The target is the inhibitor of vertebrate lysozyme from Gammaproteobacteria.

Target sequence: MNGVSRLLSLALLGAALHWAPAQAEEQPRLFELLGQPGYKATWHAMFKGESDVPKWVSDASGPSSPSTSLSLEGQPYVLANSCKPHDCGNNRLLVAFRGDKSAAYGLQVSLPDEPAEVMQTPSKYATYRWYGEPSRQVRELLMKQLESDPNWK

Starting binder: MDEKERKRLEVLKKILEYLIPEFEEAVKNGDEGAAIDIQMAMESLLDLLLGDYEEFLKKYLEYRNSRSFLRMRKAFKAAGLDLDEFIEEELER

Folding the sequences together gives this model.
């Protein structure tokens, strides 16, 4: 039993890891970015004045994918993400750090549980919470990242 | 192995056999959120299979209304079972 259970777990984890580029130079995930003092400082500043921030958001404790980089109006940004453990389908956080580590901005996206219509047209049912007072351009950047998900309609 | 343990293992195997294809489909479709939720549901079931009942109960109490546990409930229902009743019977003394 223990060996079978561990083999099933390892096979499932291995399948997920096969989808990620193998040990190539992977860009840091959110929790790894937060190991850098500048990103950590602006992360904490992003939550100043906020009440009732979910623990999974502020702890950056959920699953995440490797960060990416892009430029917006000549300014470099690092895009990171996380989701709520056991509830990743309904609870996502998208984060934009300025490349100079001067600010961080967040978009928390929440979907209700059932019904099936939520999965078909999530944008109709989504609740959005913004962190860090992003400009319109940064809001559009984060929304574009959300909408690049082929399952977001 | 006694009869109760055999039946328990057979139930958990059926639940995993239901969830594995759903996980594979989510991965195939690029539905990362669903894939992660199903993976975490299966990891929770593996806690039960490994006999780590305390760890499973901690997850059950914290995540019982989550998408991950909703998928687990659907898998139990597909097997003709109810997750909450199953857990209550495991807790019954």
């Amino acid at each position: 039993m223990n060996g079978v259970s561990r083999l099933l777990s390892l096979a499932l984890l291995g399948a997920a890891l096969h989808w990620a580029p193998a040990q190539a130079e992977e860009q840091p995930r959110l929790f790894e970015l937060l190991g850098q003092p500048g990103y950590k400082a602006t992360w904490h500043a992003m939550f100043k004045g906020e009440s009732d921030v979910p623990k999974w958001v502020s702890d950056a404790s959920g699953p995440s994918s490797p960060s990416t980089s892009l430029s917006l109006e000549g300014q470099p940004y690092v895009l990171a993400n996380s989701c709520k453990p056991h509830d990743c389908g309904n609870n996502r956080l998208l984060v934009a750090f300025r490349g100079d580590k001067s600010a961080a901005y967040g978009l928390q996206v929440s979907l209700p549980d059932e019904p099936a219509e939520v999965m078909q047209t999530p944008s109709k049912y989504a609740t959005y919470r913004w962190y860090g007072e992003p400009s319109r351009q940064v809001r559009e950047l984060l929304m574009k990242q959300l909408e690049s998900d082929p399952n977001w309609k | 192995m006694d009869e109760k343990e055999r039946k328990r293992l057979e139930v958990l195997k059926k639940i995993l056999e239901y969830l594995i294809p759903e996980f594979e489909e989510a991965v195939k479709n690029g539905d990362e959120g669903a894939a992660i939720d199903i993976q975490m549901a299966m990891e929770s079931l593996l806690d039960l299979l490994l006999g780590d009942y305390e760890e499973f109960l901690k997850k059950y109490l914290e995540y019982r209304n989550s998408r991950s546990f909703l998928r687990m409930r659907k898998a139990f229902k597909a097997a003709g079972l109810d997750l909450d009743e199953f857990i209550e019977e495991e807790l019954e003394r």

All structures and changes in binding described here were predicted by computation, and none was observed experimentally.

## Candidate 1: N29S, D37Q, L50Y

In the starting binder, the first reference, Asp37 hydrogen-bonded to the backbone of target Asp87, Cys88 and Gly89. Binder Asn29 grazed target Asn151, and binder Leu50 had no consistent partner. The candidate came out far behind in the prediction and could not be placed reliably. D37Q was the likeliest cause, since a carboxylate suits a run of backbone NH groups.

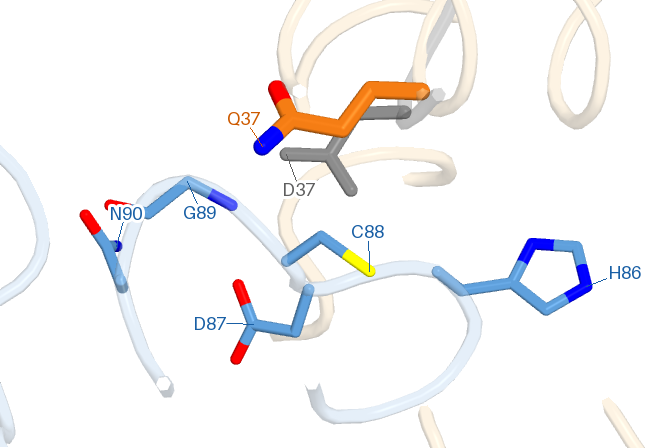
D37Q overlaid on the reference pose near target His86 to Asn90, with the old side chain gray, the new one orange and the target blue. Dashes in these pictures mark polar contacts in a single prediction; a bond that most other predictions lack is treated as absent in the text.

## Candidate 2: L16M, S68V

Binder Ser68 hydrogen-bonded to target His86 through both backbone and side chain, while binder Leu16 made no lasting contact. This pair was predicted to bind much more weakly, with no dependable binding mode. Valine lacks the hydroxyl and may crowd the backbone pairing, though it was never tested alone.

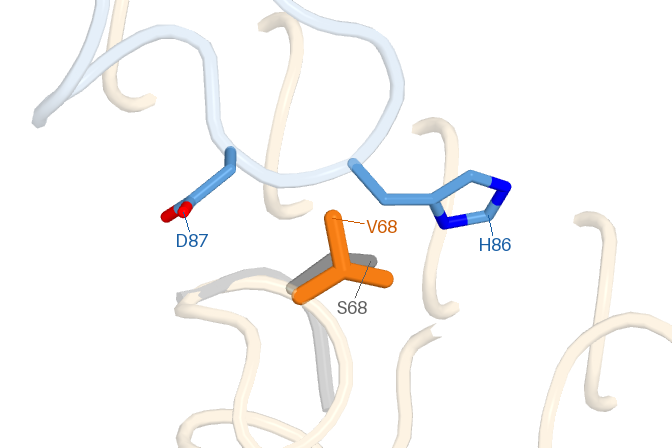
S68V overlaid on the reference pose beside target His86 and Asp87.

## Candidate 3: G33E, M40D, S68V

Binder Gly33 brushed target Cys88 and Gly89, binder Met40 lay against target Pro63, Pro85 and His86, and binder Ser68 bonded to that histidine. The result was far inferior by the score, and its placement was uncertain. A charge against the prolines and the lost hydroxyl could both have contributed.

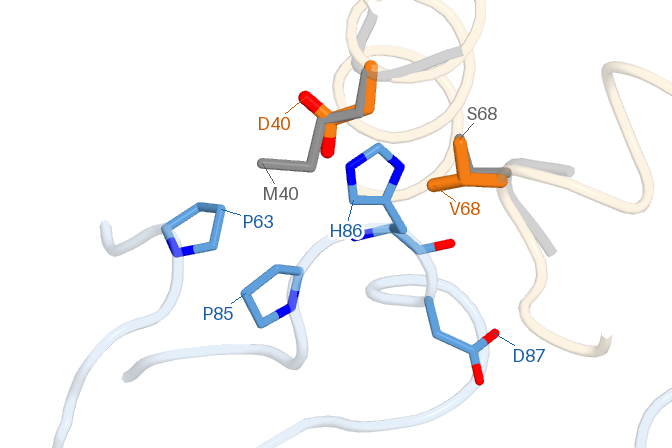
M40D and S68V overlaid on the reference pose near target Pro63, Pro85, His86 and Asp87.

## Candidate 4: G33Y

Lacking a side chain, binder Gly33 scarcely reached target Cys88 and Gly89. Tyrosine came out ahead in the prediction, and this candidate became the reference. The binder shifted, with the ring resting on target Cys83, Cys88 and Arg92, probably covering surface that glycine had left bare.

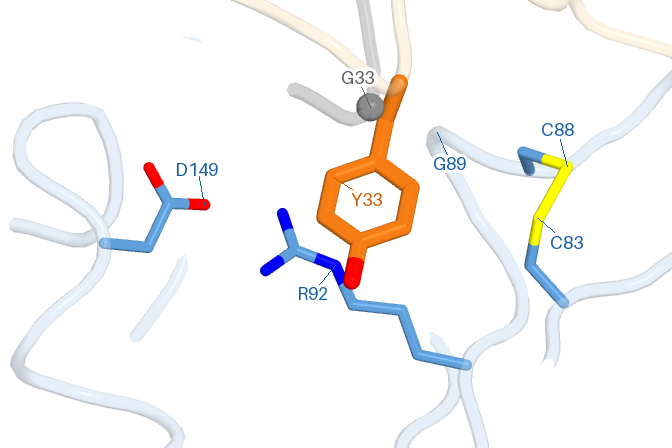
G33Y with target Cys83, Cys88, Gly89, Arg92 and Asp149.

## Candidate 5: E24D

Binder Glu24 had no regular contact with the target. Shortening it left the score essentially level, and the mutation was not kept. The pose moved, but aspartate preserved the charge and likewise found no partner.

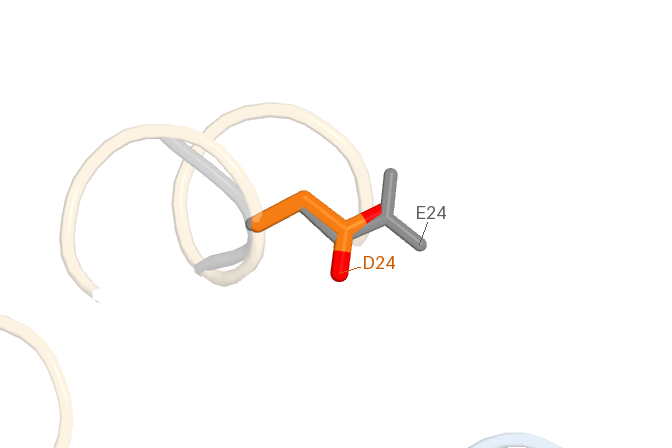
E24D with the old binder overlaid on the new pose and no target residue close enough to draw.

## Candidate 6: L16I, M40K, R67E

Binder Arg67 hydrogen-bonded to target Asn90 and, through its backbone, Asp87, and leaned on target Met119. Binder Met40 covered target Pro63, Pro85 and His86, while binder Leu16 was uninvolved. Predicted binding was much weaker, and no trustworthy complex emerged. Glutamate may be repelled by target Asp87, and lysine may suit the prolines poorly, but the effects were not separated.

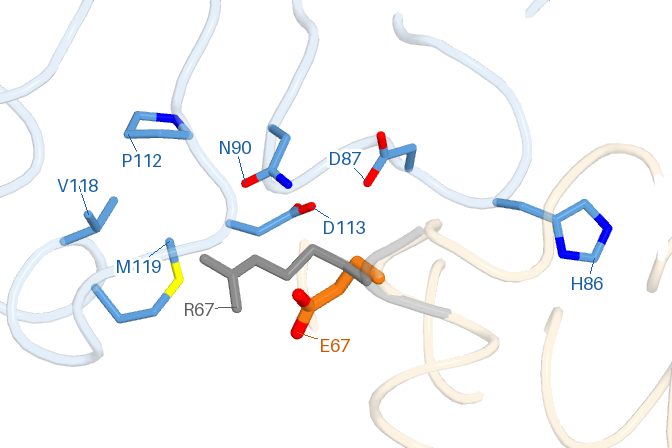
R67E overlaid on the reference pose, with target residues including Asp87, Asn90, Asp113 and Met119.

## Candidate 7: M40D

Binder Met40, lying on target Pro63, Pro85 and His86, was mutated alone. The candidate fell far behind in the prediction. Aspartate hydrogen-bonded to the histidine but left the prolines, and the shifted binder lost hydrogen bonds from its Gly30 to target Asn151 and its Ser68 to target His86. A short, charged group apparently could not replace methionine's nonpolar reach.

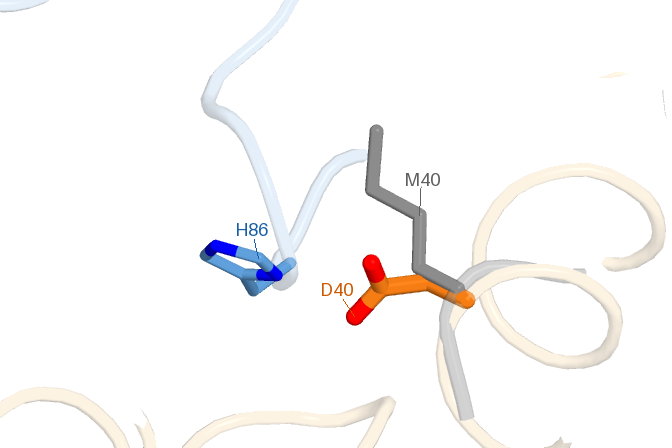
M40D beside target His86, with the old binder overlaid on the new pose.

## Candidate 8: K13E, R71Y

Neither Lys13 nor Arg71 of the binder engaged the target consistently. The candidate was superior by the score, and both mutations entered the reference. The new residues made no stable contacts either, so contacts do not explain the gain.

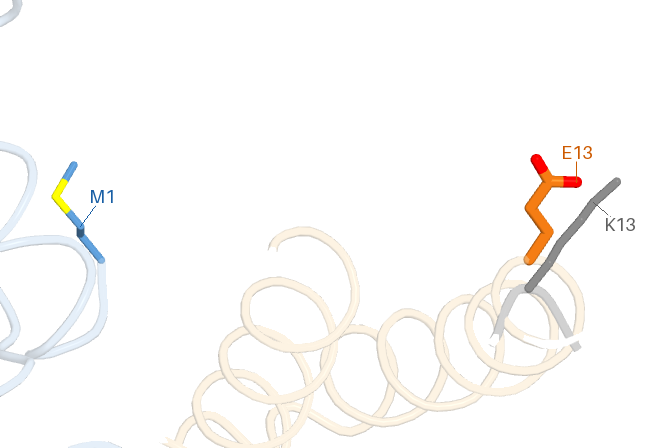
K13E with target Met1.

## Candidate 9: S44Y, L50R, N65K

Binder Ser44 just reached target His86, binder Asn65 skimmed target Asp113, and binder Leu50 had no partner. The combination was predicted to bind more tightly and became the reference.

Binder Tyr44 now pressed against target His86 and hydrogen-bonded to it, while the other two positions gained nothing. Binder Met40 left the target prolines, and the hydrogen bond from binder Ser68's side chain moved to the histidine's backbone. Tyrosine's longer reach is a plausible explanation, although no candidate isolated it.

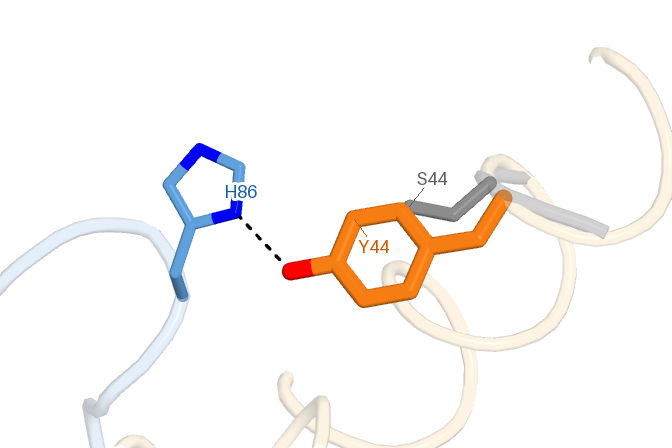
S44Y beside target His86, with the old binder overlaid on the new pose.

## Candidate 10: L49Q, Y63E

Binder Tyr63 rested on target His86, whereas binder Leu49 made no persistent contact. By the score, this candidate was far inferior. Glutamate still touched the histidine, but binder Ser66 stopped packing there, and binder Met40 regained target Pro85. Losing the aromatic ring probably mattered, though L49Q may have contributed.

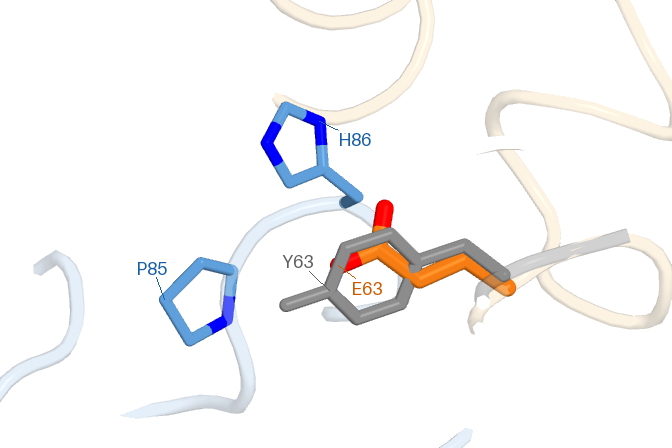
Y63E with target Pro85 and His86.

## Candidate 11: E17Y, F23W, M42V

Binder Glu17, Phe23 and Met42 all lacked regular target partners. The prediction was about even, so the reference stood. Despite a shift in pose, none of the replacements joined the interface, which may be why little changed.

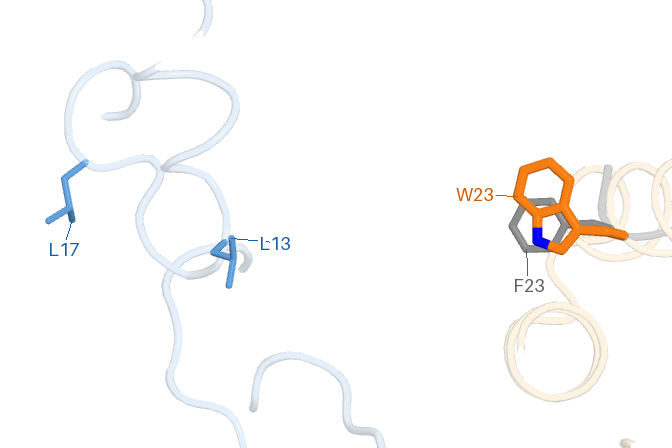
F23W with target Leu13 and Leu17.

## Candidate 12: Y33E

Binder Tyr33 lay across target Cys83, Cys88 and Arg92. Glutamate scored about the same and was not adopted. It touched target Cys88 and Gly89 and formed a salt bridge with target Arg92, but sat near the like charge of target Asp149, so attraction may have offset repulsion and the lost ring. New contacts elsewhere, with target Arg6, Leu17 and Trp19, brought no net gain.

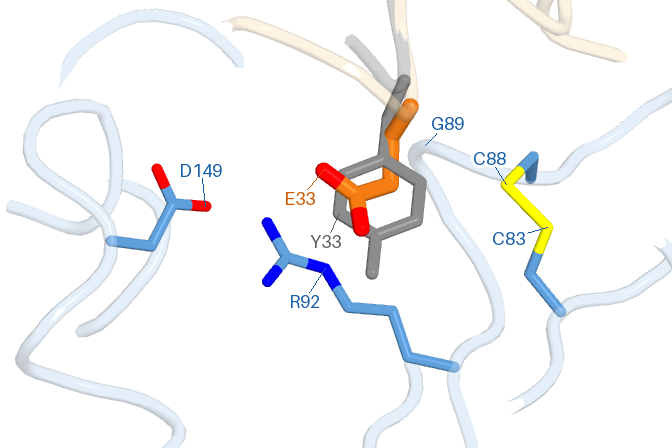
Y33E with target Cys83, Cys88, Gly89, Arg92 and Asp149.

## Candidate 13: I20L

Binder Ile20 had no sustained contact with the target. Predicted binding hardly changed, and the reference was retained. Leucine met target Leu12, and binder Ile36 and Gln39 reached target Trp19 and Leu17, while binder Asn29 lost a backbone hydrogen bond to target Asn151. Either these changes cancelled or the target's N-terminal stretch offers little.

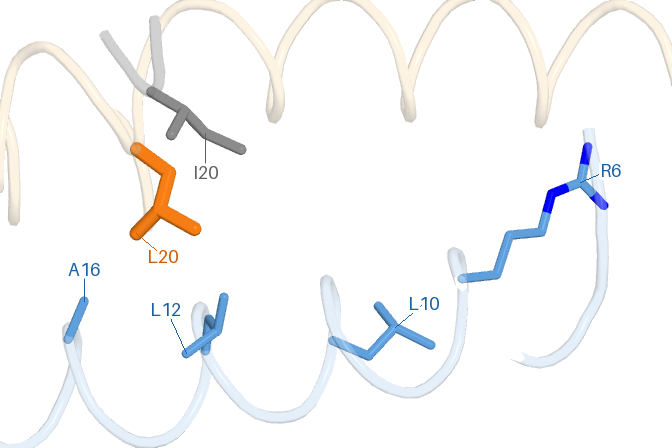
I20L with target Arg6, Leu10, Leu12 and Ala16.

## Candidate 14: F23D

Binder Phe23 was not a regular part of the interface. The candidate finished roughly level in the prediction and was set aside. The pose shifted, but aspartate also stayed unengaged, suggesting that the modelled interface depends little on this position.

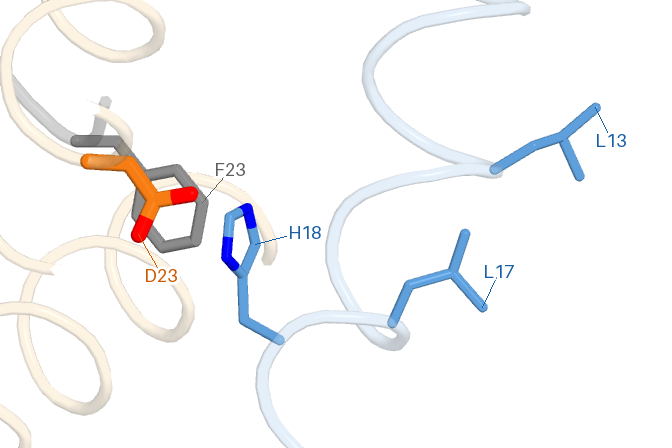
F23D with target Leu13, Leu17 and His18.

## Candidate 15: L16A, D31N, L45Y

Binder Leu16 grazed target Leu10, binder Asp31 sat against target Asn151, and binder Leu45 had no partner. The score was comparable, leaving the reference in place. Binder Asn31 kept the contact, which apparently needs no charge, and neither of the other replacements engaged the target.

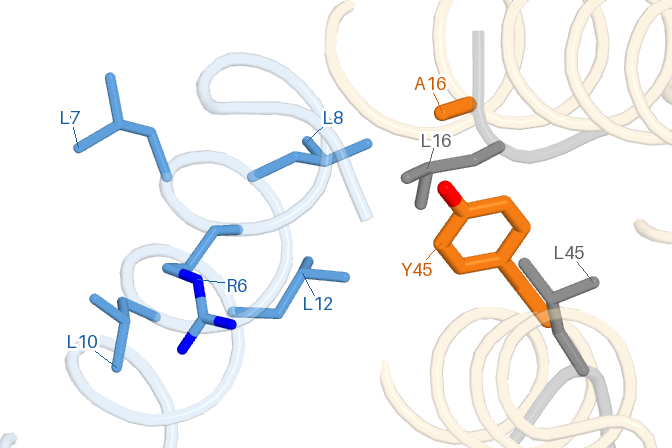
L16A and L45Y with target Arg6, Leu7, Leu8, Leu10 and Leu12.

## Candidate 16: Y63K

Binder Tyr63, flanking target His86, was the only residue mutated. The candidate was predicted to bind far more weakly and had no reliable placement. Together with candidate 10, this suggests that the histidine favors an aromatic neighbor here over a charge of either sign.

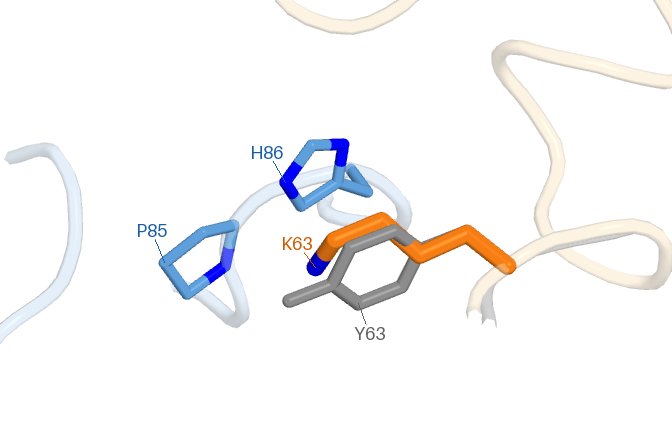
Y63K overlaid on the reference pose beside target Pro85 and His86.

## Candidate 17: E13K, Y33L, Y63K

Binder Glu13 brushed target Asn2 and Arg6, binder Tyr33 covered target Cys83, Cys88 and Arg92, and binder Tyr63 touched target His86. The prediction put this candidate far behind, without a convincing complex. Y63K had done that alone, so little can be inferred about the other mutations.

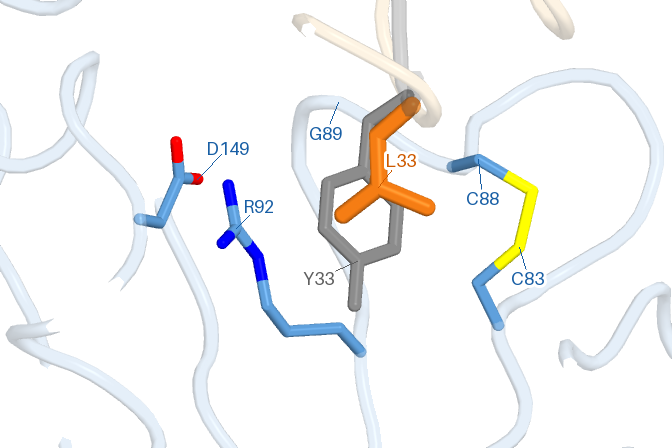
Y33L overlaid on the reference pose near target Cys83, Cys88, Gly89, Arg92 and Asp149.

## Candidate 18: D31N, D37N

Binder Asp31 touched target Asn151, and binder Asp37 hydrogen-bonded to the target backbone from Asp87 to Gly89. The candidate was far inferior by the score and could not be positioned with confidence. Because D31N was tolerated in candidate 15, suspicion falls on D37N. Asparagine keeps the shape but loses the charge and trades an acceptor for a donor, probably a poor match for backbone NH groups.

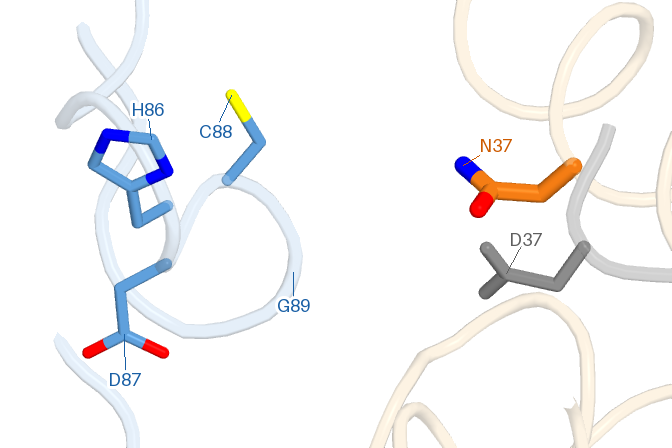
D37N with target His86, Asp87, Cys88 and Gly89.

## The final design and what the predictions favor

Candidate 9 was the best overall. Carrying K13E, G33Y, S44Y, L50R, N65K and R71Y, it came out far ahead of the starting binder in the prediction, with a confidently modelled interface.

Final binder: MDEKERKRLEVLEKILEYLIPEFEEAVKNGDEYAAIDIQMAMEYLLDLLRGDYEEFLKKYLEYRKSRSFLYMRKAFKAAGLDLDEFIEEELER

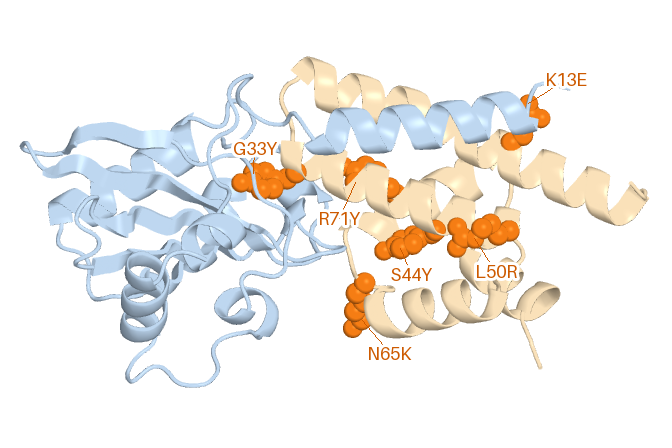
The final complex, with the target pale blue, the binder pale orange and side chains that differ from the start as orange spheres.

The predictions favor a binder built around the target loop from His86 to Asn90. Binder position 37 appears to need aspartate against that loop's backbone. Target His86 is best enclosed by nonpolar or aromatic side chains at binder positions 40, 44 and 63, here methionine and two tyrosines, with binder Ser66 and Ser68 hydrogen-bonding to its backbone.

Around this core, binder Ile36 covers target Pro63 and Cys88, binder Arg67 reaches target Asn90 and Met119, and binder Asn29 and Asp31 meet target Asn151. Binder position 33 favors a side chain that reaches target Cys88 and Arg92, with tyrosine and glutamate serving about equally.

The clearest things to avoid are aspartate at binder position 40 and lysine at 63. Amides at 37, lysine at 40, glutamate at 63 or 67, and valine at 68 also accompanied large predicted losses, though only alongside other mutations. Extra contacts with the target's N-terminal stretch brought no evident predicted benefit.